# Reading a minibinder's interface with a fumarylacetoacetase-like protein

The starting design was a 63-residue minibinder that rested two helices and the loop after them against its target, a fumarylacetoacetase-like C-terminal domain-containing protein from Opisthokonta. Every structure and change in binding described here was computed by a predictive model, not measured.

Target sequence: MASFVRQGRKIVAIGRNYAAHAKELNNAVPKEPFFFLKPTSSYMPSGGKFEIPQGIIAHHEVELGVVIGKTGRDISQSDALSHIAGYIDMTARNLQDKVRKAGLPWSAAKGFDTFTPIGSFLPKSDVADPHDLKLTLKINGVTKQDGTTDDMIFRIPRLIEHVSSIMTLEEGDLLLTGTPEGVGPVLPGDKVECSLSTPGGKQLLGLVFEAIERQGGYKFKSDE

Starting binder: GKEEKDRAFEELMLKLQRTERGREFLREYMNEYMLDPYSEYYEKYADADLMKEKYKEWLEANQ

The two are predicted to dock like this:
Amino acid sequence: MASFVRQGRKIVAIGRNYAAHAKELNNAVPKEPFFFLKPTSSYMPSGGKFEIPQGIIAHHEVELGVVIGKTGRDISQSDALSHIAGYIDMTARNLQDKVRKAGLPWSAAKGFDTFTPIGSFLPKSDVADPHDLKLTLKINGVTKQDGTTDDMIFRIPRLIEHVSSIMTLEEGDLLLTGTPEGVGPVLPGDKVECSLSTPGGKQLLGLVFEAIERQGGYKFKSDE
Amino acid sequence: GKEEKDRAFEELMLKLQRTERGREFLREYMNEYMLDPYSEYYEKYADADLMKEKYKEWLEANQ
């Protein structure tokens, strides 16, 4: 387990940061990054159980995570790399549109325990270009997402600049850079495998977990 | 409208997700019809009435 899991104070999750999503929304290309926060209590290590609360459709979102290695605010794009410790492969849940239709708060849908499955840490020195990587997610052996970080609308330096102009990025914080196309449901019993690889097919990072129905806890109500 | 259609589909997905039989059906339905969420075929099959019809057929075939 990498030290950022114990040290970090927040998870900053960037939404709608891949071109395929913007194209679907027709003229809804964001003019600046938008983000929300997830609590660090939502982390789940590889090999764990992703717990799906009752009354919610959980969606898989394979993402490249950026681990902050040096605390700062008002970080310029040119200084951004000096604040990065490395990268992780991970999955996050984003149900904001569907939660709003049901009248549920987005924090309840995104901040549940286990809603941030995380893989291993890769030091930045082991990655020549974080915008030239493949993100792959399979469920039960079937590929659901297979995208490239080259397609990010806002690149990592811009994300760090934007977020750090609003709140201090602290050592150990995690920045989730968005998910490529192919987002879809994860059902109880699903076995999920994520990978981060070079364009040549060399796997750099991996993450596996099983989805289960959460026993007890909060139950989302249908539209009443 | 599209909002009402999407809401109905989501509600049916939630209902089916709660049982083992419903989850088994959903996996097959999504893999057969809805692998690419950005295609026009995804939108066609993201339809509660169509999915109900397919589920009834599936239940009969998988007794």

Helix 1 laid M13, L14 and Q17 across two target loops, G55 to I57 and P185 to P188. Helix 2 met the second of these with R23, L26 and M30, while R27 formed a salt bridge with target D190. In the binder's loop, P37 and Y38 reached target G182 and H21, respectively. Each round made a few swaps in the parent sequence, the best design up to that point.

## The helices and the surface around target I57 and P185

Round 1 tried L14F+R18L in helix 1, where L14 lay against target G55, I56 and I57 and R18 grazed target Q54. The variant ranked worse and was dropped. The model could not place it with confidence, so no contacts explain the result.

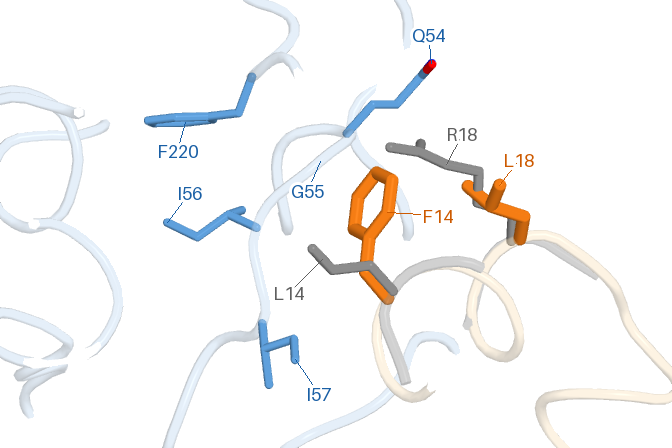
L14F+R18L laid onto the parent's pose near target Q54 to I57, with old side chains gray, new ones orange and target residues blue. Only one of the repeated predictions is pictured each time, with dashes for its possible hydrogen bonds; the text goes by what most predictions agree on, which may be fewer bonds.

Round 2 made M13F+M30I, one swap in each helix. Both methionines touched target P185, and M13 also met I57. The pair outperformed the start in silico and became the parent sequence. F13 kept those contacts and added target L187, while I30 stayed on P185. Stiffer side chains may suit this nonpolar patch, though neither swap was tested alone.

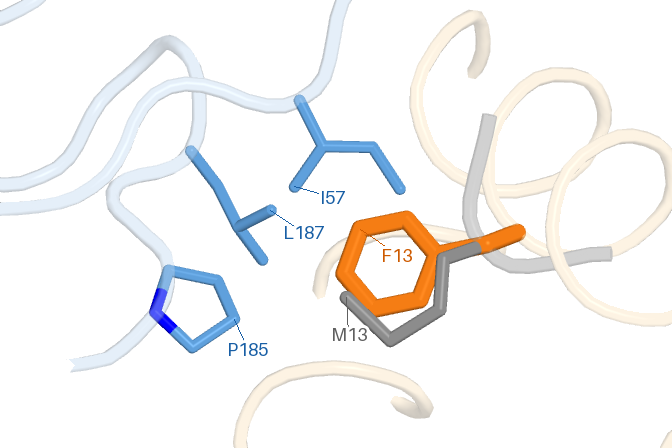
M13F beside target I57, P185 and L187.

Round 3, F13Y+N31E, altered that ring and the helix 2 asparagine that hydrogen-bonded to target K144. It was inferior by the score. E31 gained a salt bridge with K144, but the binder shifted, and Y13 held only target I57. The lost cover over P185 and L187 may have outweighed the new charge pair.

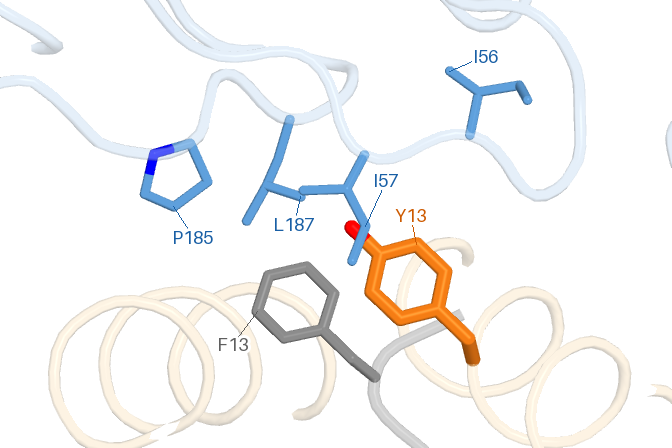
F13Y among target I56, I57, P185 and L187.

## The binder's loop and the neighboring helices

Round 4 combined E3D+F13Y+P37R. E3 had no lasting contact, F13 spanned the nonpolar patch, and P37 now sat against target H59 and V183. This variant ranked better, and all three swaps were carried forward. R37 kept proline's partners, adding a salt bridge to target D97 and a backbone hydrogen bond to V183, and binder D36 engaged target G182. Since D3 stayed clear of the target and Y13 matched the old ring's contacts, the loop is the likeliest source of the gain.

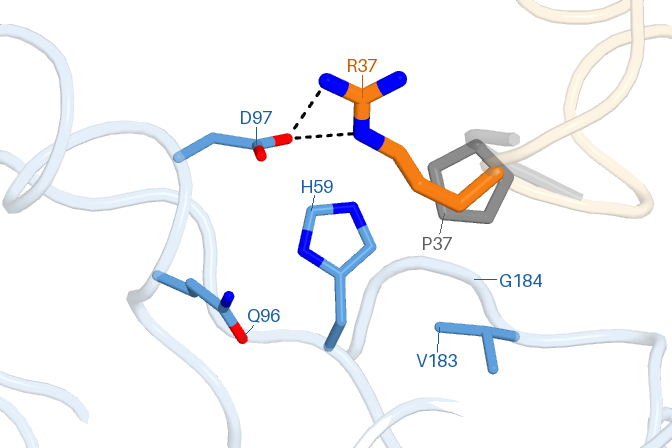
P37R with target H59, D97 and V183.

In round 5, L14F+R37N replaced the leucine on target G55 and I56 and the arginine linking H59, D97 and V183. By the model, the result was far less likely to bind. F14 still covered its site and reached target I57, but N37 only brushed target E24, and D36 lost its hydrogen bond to G182. The loosened loop is a plausible cause, although the bulkier F14 may have contributed.

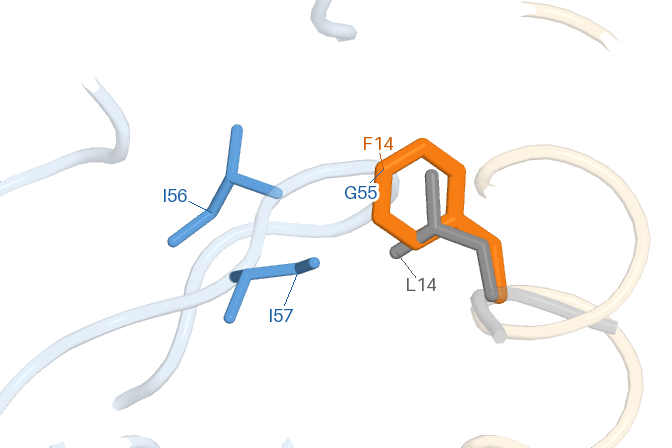
L14F against target G55, I56 and I57.

Round 6, D6W+L14S, changed the same leucine along with D6, which paired with target K101 from helix 1. It underperformed by a wide margin in silico. W6 and S14 hardly reached the target, the pose moved, and D36 came off target G182. Serine is probably too small and polar to stand in for leucine, though the lost salt bridge could also matter.

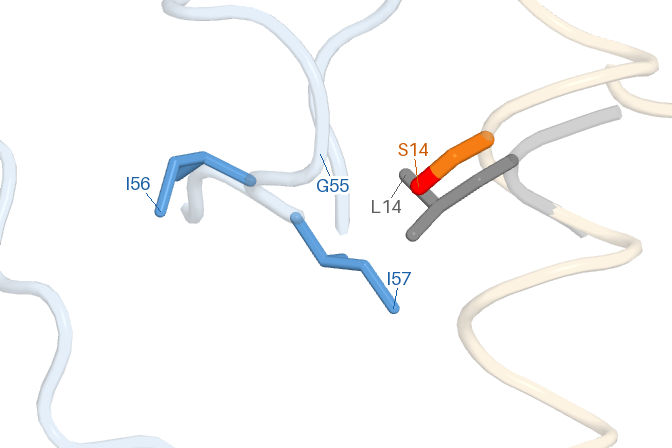
L14S next to target G55, I56 and I57.

Round 7 brought L14E+L35K+R37Y. L14 rested on target G55 and I56, L35 skimmed G182 and V183, and R37 held H59, D97 and V183. The variant ranked far worse. No reliable pose emerged, so it is only a guess that charges were unwelcome where the leucines had been.

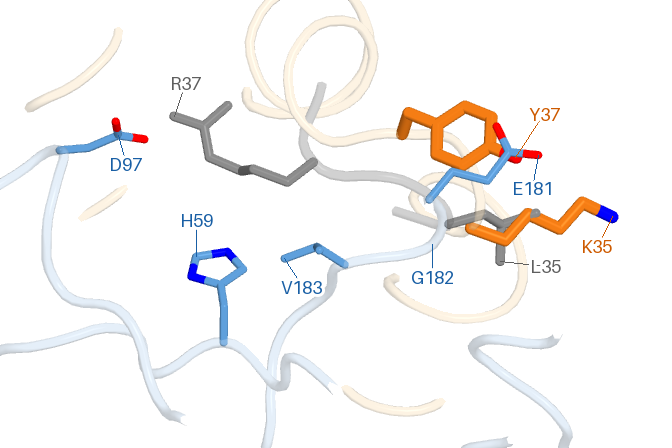
R37Y+L35K laid onto the parent's pose near target H59, D97 and E181 to V183.

Round 8 returned to the helices with Y13M+I30D. Both old residues touched target P185 and L187, and Y13 also met I57. The pair was far inferior by the score. Neither new side chain reached L187, and the binder shifted, breaking R37's backbone bond to target V183. D30 did form a salt bridge with target K144, but that probably could not repay the cost of putting a charge against nonpolar P185.

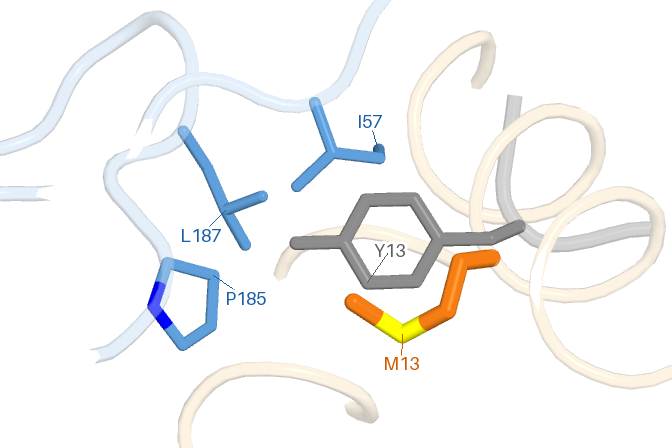
Y13M over target I57, P185 and L187.

Round 9, R7H+R37H, exchanged two arginines: R7 in helix 1, which just reached target S222, and R37, on target H59, D97 and V183. The model judged it less likely to bind. In a shifted pose, H7 met target D223, but H37 found no stable partner and D36 lost its bond to G182. This again suggests that the loop needs an anchor at position 37.

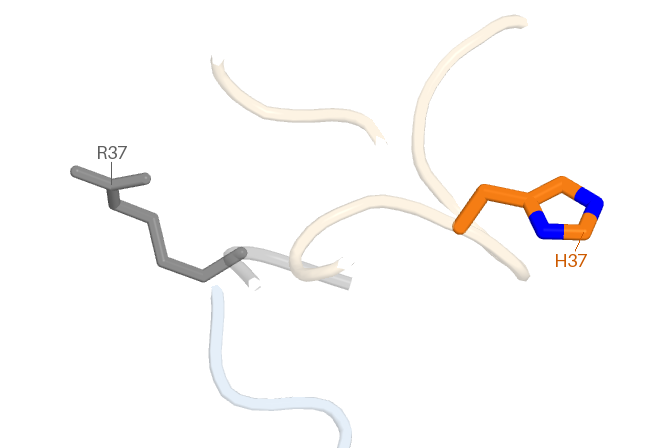
R37H, with the old binder laid onto the new pose and no target residue near enough to draw.

## Polar side chains around the patch

Round 10 tested R18N+R23V. R18 formed a salt bridge with target E213, and R23 leaned on target P188. The variant ranked far below the parent sequence. N18 scarcely touched E213, and V23 settled on target L187 instead of P188. Arginine's reach and charge may be useful at this edge, but the two effects cannot be separated.

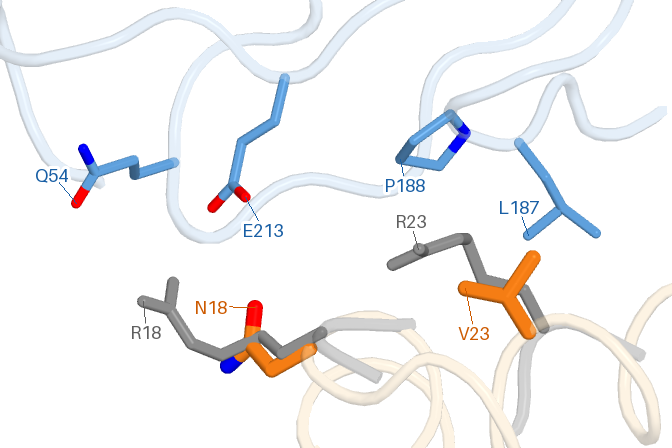
R18N+R23V with target Q54, L187, P188 and E213.

Round 11, Q17Y+N31W, put aromatic rings where Q17 lay along target L187 and P188 and N31 hydrogen-bonded to target K144. It heavily underperformed in silico. The large rings may have crowded the interface, but the pose was too uncertain to tell.

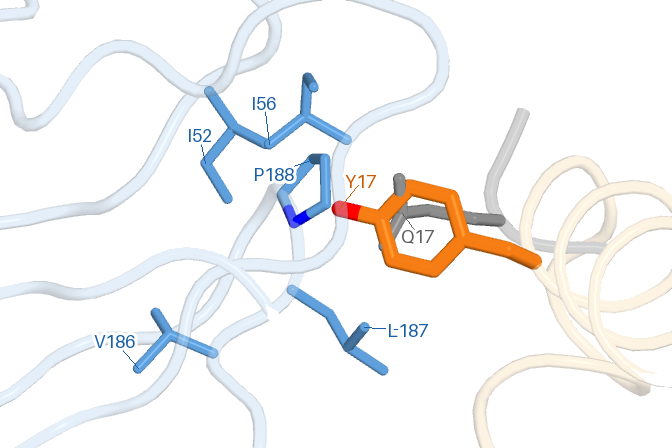
Q17Y near target I52, I56 and V186 to P188.

Round 12 made R18Y+R37H, replacing the binder's partners for target E213 and D97. By the score it was much inferior, leaving the round 4 design as the parent sequence. Y18 lay against E213 and hydrogen-bonded to the backbone of target G55. H37 again held nothing steadily and D36 left target G182, so the new contacts apparently did not offset a detached loop and the missing salt bridges.

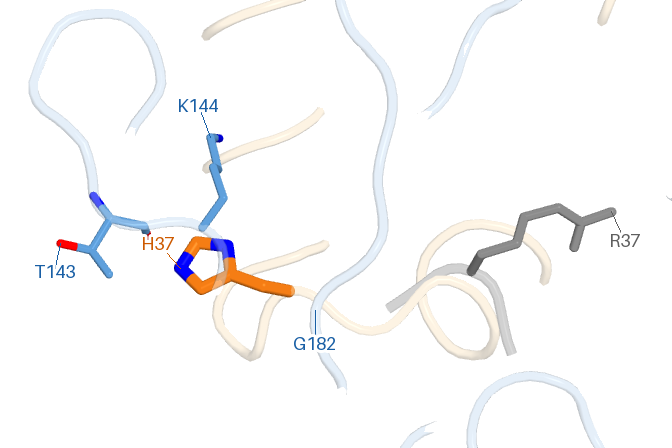
R37H, with the old binder laid onto the new pose, near target T143, K144 and G182.

## Along the target from V183 to D190

Round 13, D6L+R37P, swapped out the residues that formed salt bridges with target K101 and D97. The variant was more likely to bind, by the model, and became the parent sequence. L6 made no steady contact, while the restored P37 kept target H59 and V183. Binder E10 and L14 closed onto target I57, and L35 onto P185. Proline and arginine both supplied packing that asparagine and histidine lacked, which suggests that this mattered more than charge at position 37.

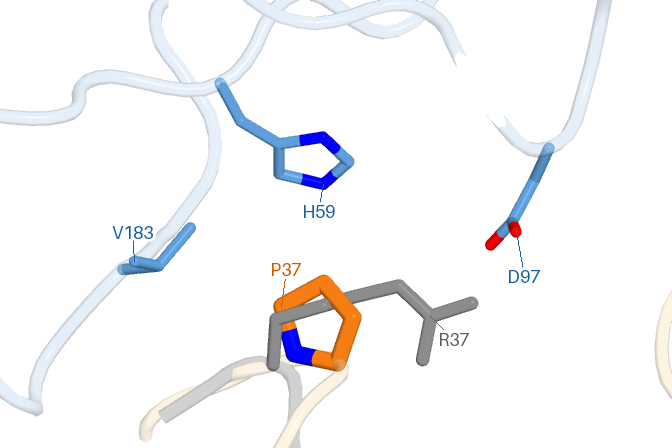
R37P beside target H59, D97 and V183.

Round 14 tried Y13F+M34G. Y13 covered target I57, P185 and L187, whereas M34 in the loop had no regular partner. The pair was superior by the score and was kept. F13 made the same contacts, G34 lightly touched target V183 to P185, and binder R23 gained target L187. Glycine may have let the loop settle closer, or the patch may prefer a ring without a hydroxyl.

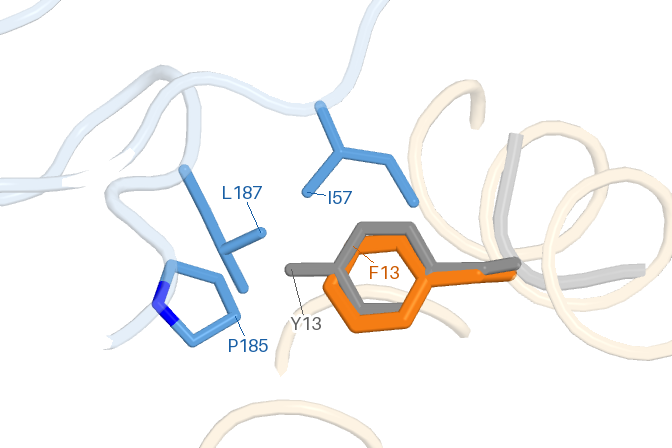
Y13F facing target I57, P185 and L187.

Round 15 made R27D+I30V in helix 2. R27 paired with target D190 and hydrogen-bonded to the backbone of P188, while I30 covered target P185 and L187. The variant ranked far worse and was set aside. D27 placed a negative charge beside D190, and the shorter V30 no longer reached L187. Repulsion and thinner packing could both have contributed.

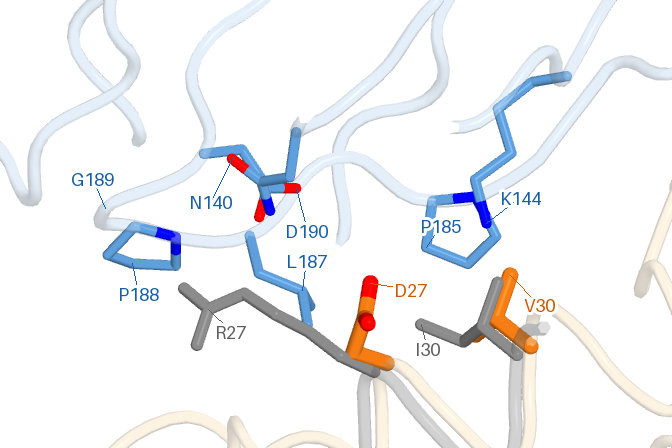
R27D+I30V with target P185, L187, P188 and D190.

## What the target wants from a binder

The best design overall came from round 14. It ranked far better than the start and differed from it by E3D+D6L+M13F+M30I+M34G.

Final binder: GKDEKLRAFEELFLKLQRTERGREFLREYINEYGLDPYSEYYEKYADADLMKEKYKEWLEANQ

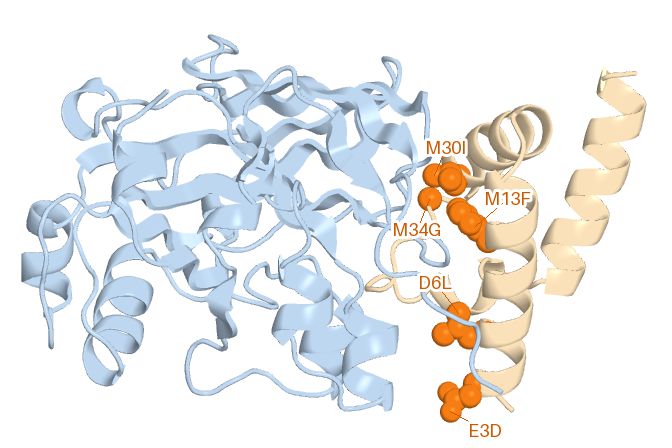
The final complex, with the target pale blue, the binder pale orange and side chains that differ from the start as orange spheres.

The predictions favor a nonpolar center over target I57, P185 and L187, with an aromatic ring at binder position 13, leucine at 14 and isoleucine at 30. Around it they favor keeping Q17 against target I56, R27 opposite target D190, N31 by target K144, and the arginines at 18 and 23. In the loop, they favor proline or arginine at 37 to sit on target H59 and V183, with D36 bonded to the target backbone at G182, and they accept glycine at 34.

The changes to avoid, by the model, are acids at 27, 30 or 31, large rings at 17 and 31, a bulky or polar replacement for L14, and asparagine, histidine or tyrosine at 37. Because swaps always came in groups, each preference is an inference. Across the series, close packing generally tracked predicted binding better than added salt bridges did.